Mutational analysis of a nanobody designed against the putative Nudix hydrolase NudL

The starting design is a 117-residue nanobody modelled with all three CDRs against the putative Nudix hydrolase NudL from Ectothiorhodospiraceae. These are in silico predictions, with structures and binding outcomes alike computed rather than measured.

Target sequence: MTVPVQSCWVRERFAAARMPVRAAIPEDAPLHPAAVLVPLVERPEGLHLILTRRTPHLRAHAGQISFPGGRIEPHDPSSLAAALREAEEEIGLSQTSVELLGSLPEYPTGTGFRIQPWVGLVDPQAHLVPDPVEVDEIFEVPLQYVLDVTNHRPHPVSHGGRRYRLCAIPYRDYYIWGATAAILRDLYRLLADCPEAPETP

Starting design: EVQLVESGGGLVQPGGSLRLSCVGSGRTSISYRYGWYRQAPGQEPEFLARIRGNGKTYYADSVKGRFTISRDLAKSTVYLQMDYLKPEDTAVYYCNARGPGFSPEAWGQGTQVTVSS

A model of the two together, with the target as the first chain:
């Protein structure tokens, strides 16, 4: 099937999907709760993911590619509220411009966070304004690019004397890896890994 | 790494005012978010206020209208102006810094504020 990914298809997939559930209990150490918004916006060519390049906080560091999001604050009533608040603060996305589709499994980072991703459809006419102090750039990636596994690359890392093969998704001059790539992998599994998909000989 | 040192605490009468300072040193950045918390004995730490690098501020309902967070970028200093103080504001006040993304946070050692006649 080569039909462009459309918002109606994604709505149907989330409506029919079993909500993925991960165990919320950290293994041996407490993880700080965090949340991100995975924003999808419909364009004439199909759905796009909205991502940020964060302003580097050290001279030697390149800006990280990430979803809008951050730590859950004491005044947030829920992880969803935190994700929406951070999106409004970081990229100017009004919460009324977001249609919630559902969630993806929590992702525990190696740096002590437990990230709850929430997936939402963004009004195509929403006006996005980066907070220039925290966000260097707002950009889009076609969802179809992410759903094509030939664009996924292994990213080997060493931690604690062990080698791991994480996922990376290079796109133009952006290098998406770490938690962002892992969450996109979960999105891919939810949307594209369907046993009843139409056959292509 | 960021190091934070609070100052400006002390004894003040009810209805009085106090300004706390938090001086940052080390690897500070404009993109850091700074916050104030307080903890009274036997209680959980309470979030009070946060300021982002762009100057946007957030306040807990318990202090909104009485407390003002601000920063002086040139001095790497964050302030908490506390007005109309009450005995229930008595606590150790802590400064906090958070880097961009999901970076670890830094805390100061705290400064005691006591509101009593």
């Amino acid at each position: 099937m080569t039909v462009p990914v459309q918002s109606c298809w994604v709505r149907e997939r989330f409506a029919a999907a079993r909500m993925p559930v991960r165990a919320a209990i950290p293994e041996d150490a407490p993880l700080h709760p965090a949340a991100v918004l995975v924003p999808l916006v419909e364009r004439p060519e199909g759905l796009h993911l909205i991502l940020t390049r964060r302003t580097p906080h050290l001279r030697a560091h390149a800006g990280q590619i990430s979803f809008p999001g951050g730590r859950i604050e004491p005044h947030d009533p829920s992880s969803l509220a935190a994700a929406l608040r951070e999106a409004e603060e970081e990229i100017g996305l009004s919460q009324t411009s977001v249609e919630l589709l559902g969630s993806l499994p929590e992702y525990p980072t190696g740096t002590g966070f437990r990230i709850q991703p929430w997936v939402g459809l963004v009004d195509p006419q929403a006006h996005l304004v980066p907070d220039p102090v925290e966000v260097d750039e707002i950009f889009e990636v076609p969802l179809q690019y992410v759903l094509d596994v030939t664009n996924h690359r292994p990213h080997p890392v060493s931690h604690g004397g062990r080698r791991y093969r994480l996922c990376a998704i290079p796109y133009r001059d952006y290098y998406i890896w770490g938690a962002t790539a892992a969450i996109l992998r979960d999105l891919y599994r939810l949307l594209a890994d369907c046993p009843e998909a139409p056959e292509t000989p | 790494e960021v190091q934070l040192v609070e100052s400006g605490g002390g004894l003040v009468q009810p209805g009085g005012s106090l300004r706390l300072s938090c001086v940052g040193s080390g690897r500070t950045s404009i993109s850091y978010r700074y916050g104030w918390y307080r903890q009274a004995p036997g209680q959980e730490p309470e979030f009070l206020a946060r300021i982002r690098g762009n100057g946007k501020t957030y306040y807990a309902d318990s202090v909104k209208g009485r407390f003002t967070i601000s920063r002086d970028l040139a001095k790497s200093t964050v302030y908490l102006q506390m007005d109309y103080l009450k005995p229930e504001d008595t606590a150790v006040y802590y400064c906090n810094a958070r880097g961009p993304g999901f970076s670890p946070e830094a805390w100061g050692q705290g400064t005691q504020v006591t509101v009593s006649s």

Numbering is sequential along each chain, not by an antibody scheme. Binder R33 forms salt bridges with target E86, E90 and E134, R52 with target E89, D131 and E134, and R50 with target E73. In CDR3, F102 rests against target A34, V36, G70, F113 and I115, while R98, S103 and E105 surround target R71. Each variant is made from, and compared with, the best design so far, called the template. All mutations are in the binder.

R52K/F102L is predicted to bind more weakly. K52 keeps the salt bridges to target E89 and E134 but loses D131, and L102 gives up target V36 while touching R71. Lysine bridges several carboxylates less readily than arginine, and leucine is smaller than phenylalanine, so either mutation could be responsible.

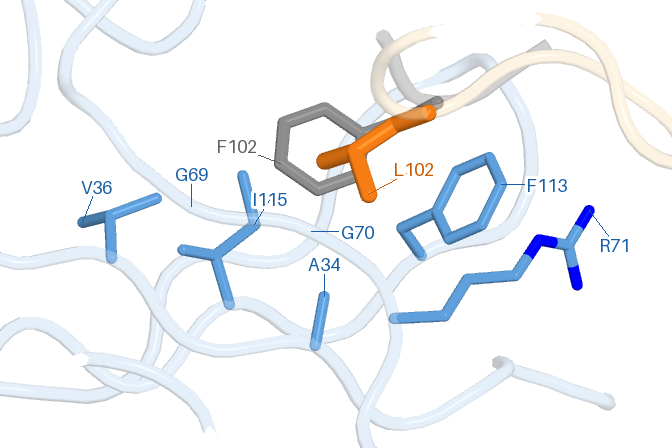
F102L beside target A34, V36, F113 and I115, with the old side chain gray, the new one orange and target residues blue. In every panel, a dashed line is a polar contact in that particular model; the text follows the consensus of the predictions, so the two can differ.

S29N leaves predicted binding about the same. In CDR1, S29 only grazes target H57 and N29 finds no lasting partner, suggesting that this position contributes little. The template is retained.

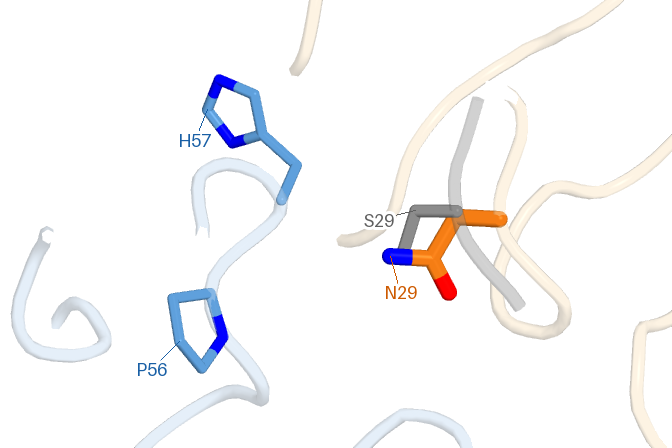
S29N near target P56 and H57.

R98D/F102I has no clear effect on predicted affinity and is not adopted. Reversing the charge at position 98 trades a salt bridge to target E73 for one to R71, and moves the like-charge pairing from R71 to E73, so the effects may cancel. I102 keeps the hydrophobic contacts except target V36.

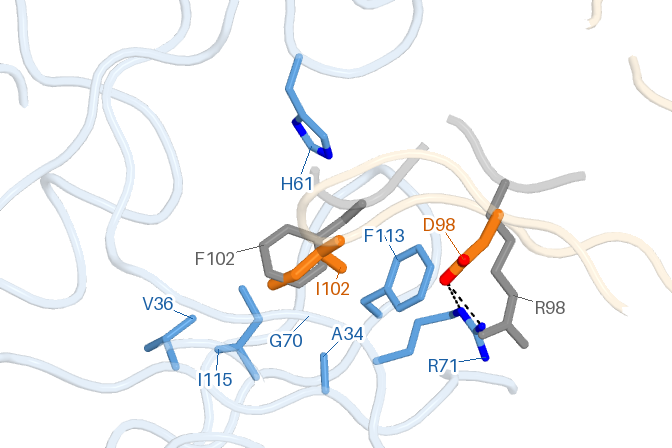
F102I and R98D with target A34, V36, R71, F113 and I115.

I30W/R33K is expected to reduce affinity. I30 brushes target V133, whereas W30 makes no stable contact. K33 retains the salt bridge to target E134 but loses E86 and E90. The thinner charge network is a plausible cause, though the tryptophan may share in the loss.

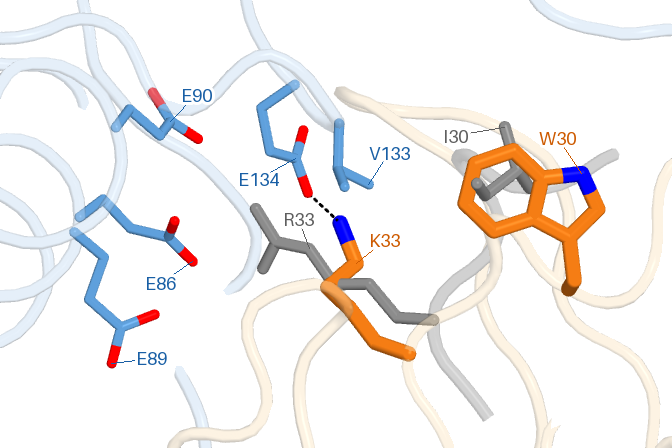
R33K and I30W with target E86, E89, E90, V133 and E134.

S31A/R52N is predicted to bind more tightly and becomes the template. Position 31 moves from target V133 to pack against H57 and L58. N52 replaces three salt bridges with a hydrogen bond to target E89, and binder R50 gains a salt bridge to that glutamate. Better nonpolar packing or less crowding of positive charges could explain the gain, but the two mutations are not separated.

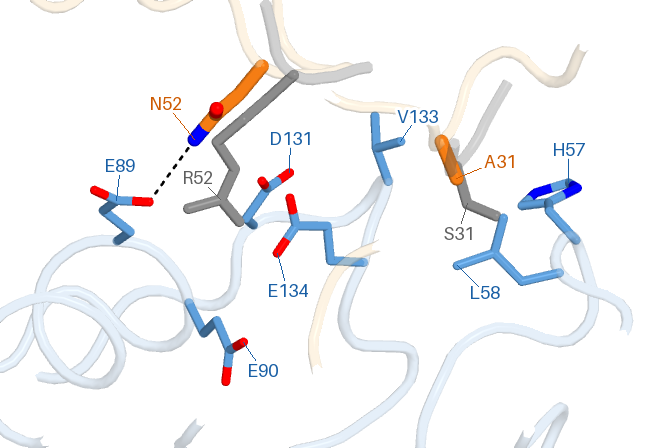
R52N and S31A with target H57, L58, E89, D131 and E134.

With A31G, predicted binding is much weaker. Removing the methyl group ends the packing against target H57 and L58, leaving only glancing contact with H57 and V133. This single mutation shows that alanine is preferred to glycine here, probably for its packing and perhaps because it restrains CDR1.

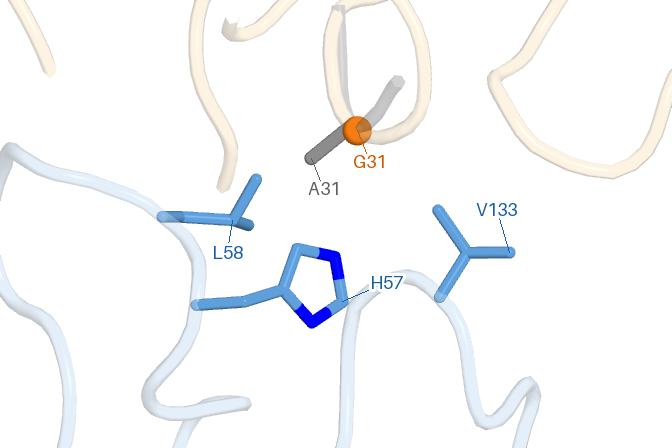
A31G beside target H57, L58 and V133.

R27P/N54F is expected to reduce affinity sharply, and the variant cannot be placed reliably on the target. In the template, R27 lies near the like-charged target R59, and CDR2 residue N54 hydrogen-bonds to target D131. Phenylalanine cannot make that bond and proline may distort CDR1, but both explanations are tentative.

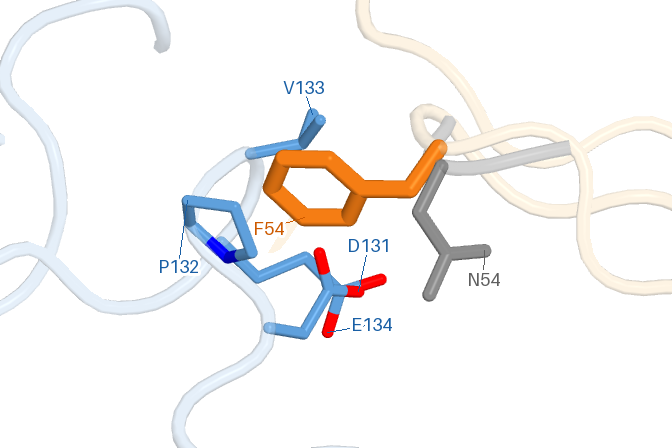
N54F laid onto the earlier design's pose, near target D131, P132, V133 and E134.

Y34F/G99E is expected to enhance affinity, and both mutations are carried forward. G99 scarcely reaches target L58, whereas E99 packs against L58 and R59 and hydrogen-bonds to the backbone of R59 and A60. A carboxylate suits exposed backbone amides, making E99 the likelier contributor. Neither residue at position 34 holds a target contact, although an indirect effect remains possible.

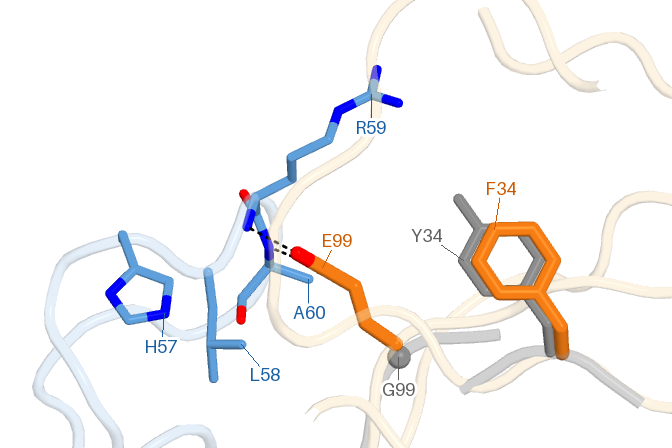
G99E and Y34F with target H57, L58, R59 and A60.

Predicted binding is essentially unchanged by I30P, so the template stays. I30 packs against target H57 and V133, which proline only skims. Binder A31 picks up V133 and may compensate.

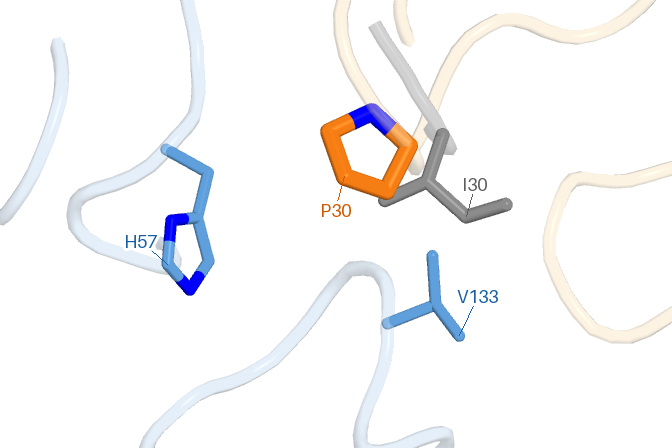
I30P beside target H57 and V133.

Y58D/E99G is predicted to bind far more weakly, with no dependable docked arrangement. Glycine removes the side chain that holds target L58, R59 and A60, and aspartate puts a negative charge where Y58 lay against target E89. Earlier templates dock with G99, so the aspartate probably adds to the damage.

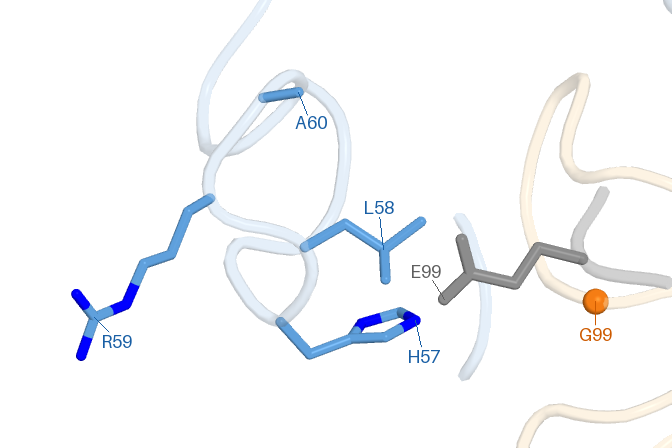
E99G beside target H57, L58, R59 and A60.

Y32S/F102S brings a large drop in predicted affinity. In CDR1, S32 loses the packing of tyrosine against target R59. S102 gains a backbone hydrogen bond to target H61 but keeps only F113 of its former partners. A small polar residue probably leaves this hydrophobic patch underfilled, though the loss at position 32 may also count.

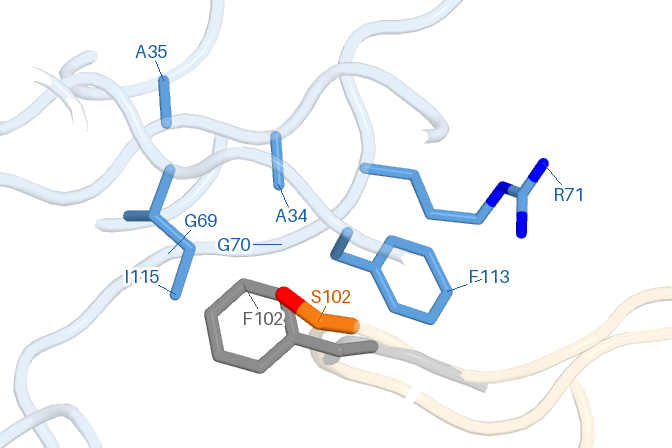
F102S with target A34, G70, F113 and I115.

For G101L, predicted binding is stronger, and this variant is the new template. Leucine preserves the backbone hydrogen bond to target R71 and adds packing against R54, H61 and S66. Binder F102 also gains packing and a backbone hydrogen bond with target H61. The added side chain appears to fill space that glycine leaves empty.

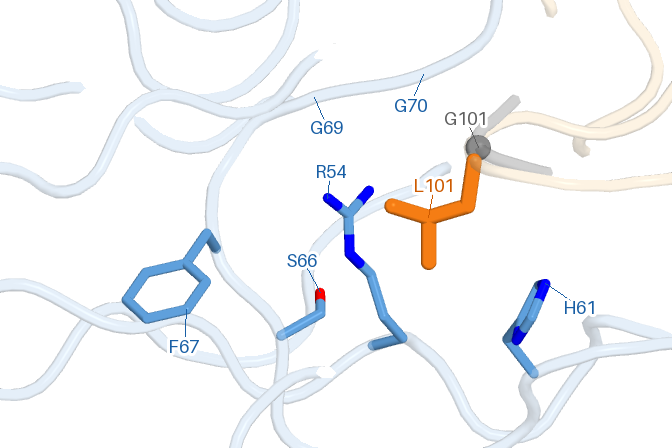
G101L with target R54, H61 and S66.

R33K/N52Y is expected to reduce affinity greatly. K33 keeps salt bridges to target E86 and E89 but loses E90 and E134. Y52 exchanges the hydrogen bond to target E89 for bonds to H75 and R85, and packs against all three and E73. Binder R27 and Y32 lose contacts with target R59, so the bulky ring may shift the nanobody, compounding the lost salt bridges.

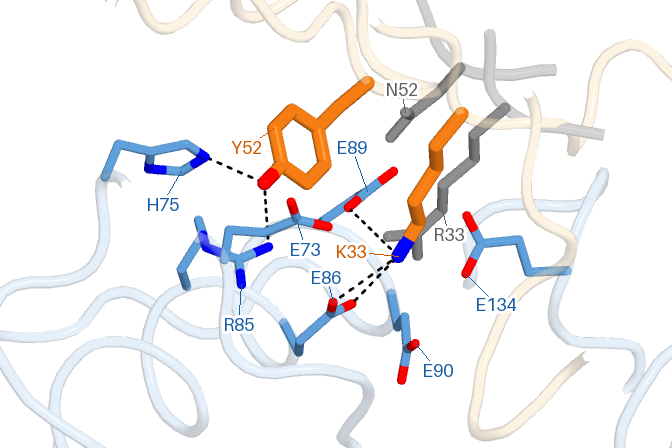
R33K and N52Y with target H75, R85, E86, E89, E90 and E134.

L101Y is predicted to bind about as tightly as the template, which is kept. Tyrosine makes the same contacts as leucine and adds target G69, while binder F102 stops packing against target H61. The site seems to accept a ring without benefiting from it.

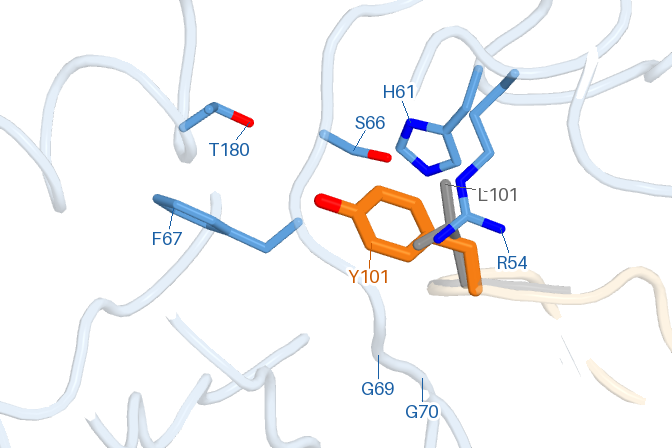
L101Y with target R54, H61, S66 and G69.

I30Y/E99S is predicted to bind much more weakly. Y30 loses target H57 and V133, S99 loses L58, R59 and A60, and binder R27 and Y32 also release target R59. Serine is probably too short to hold this loop. The tolerance of I30P points toward position 99, although a bulky residue at 30 could do its own harm.

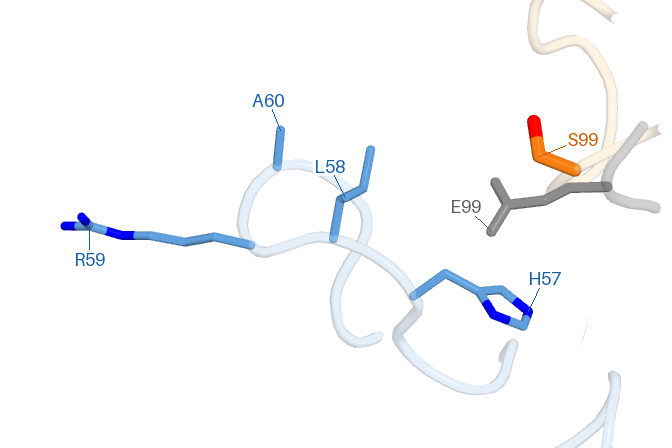
E99S beside target H57, L58, R59 and A60.

The best design overall carries S31A/Y34F/R52N/G99E/G101L. It has a confidently modelled interface and is predicted to bind far more tightly than the starting design.

Final design: EVQLVESGGGLVQPGGSLRLSCVGSGRTSIAYRFGWYRQAPGQEPEFLARINGNGKTYYADSVKGRFTISRDLAKSTVYLQMDYLKPEDTAVYYCNAREPLFSPEAWGQGTQVTVSS

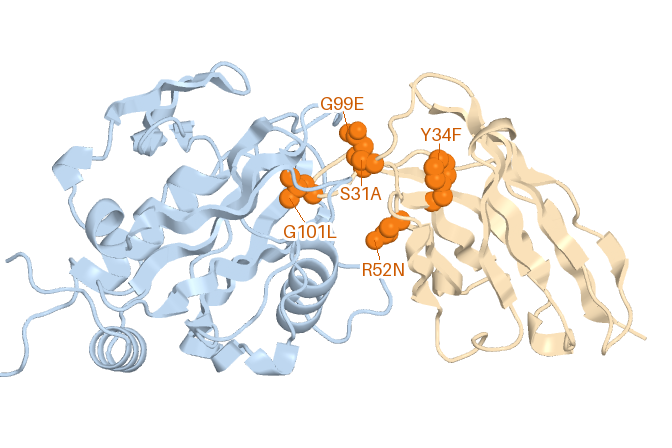
The final complex, with the target pale blue, the binder pale orange and side chains that differ from the start as orange spheres.

Against this target, the predictions favor a CDR3 that covers neighboring sites with different chemistry. Glutamate at 99 binds the backbone of target R59 and A60. Leucine at 101, or equally tyrosine, packs against target R54, H61 and S66. A large hydrophobic residue at 102, phenylalanine in the best design, covers target A34, V36, F113 and I115. Outside CDR3, the favored combination has alanine at 31, tyrosine at 32 against target R59, and arginine at 33 among target E86, E89, E90 and E134. It also has asparagines at 52 and 54, hydrogen-bonded to target E89 and D131, and tyrosine at 58 against target E89.

The clearest substitution to avoid is glycine at 31. On evidence from paired mutations only, the predictions also disfavor proline at 27, large aromatics at 30, 52 or 54, lysine at 33, aspartate at 58, short residues at 99, and serine at 32 or 102.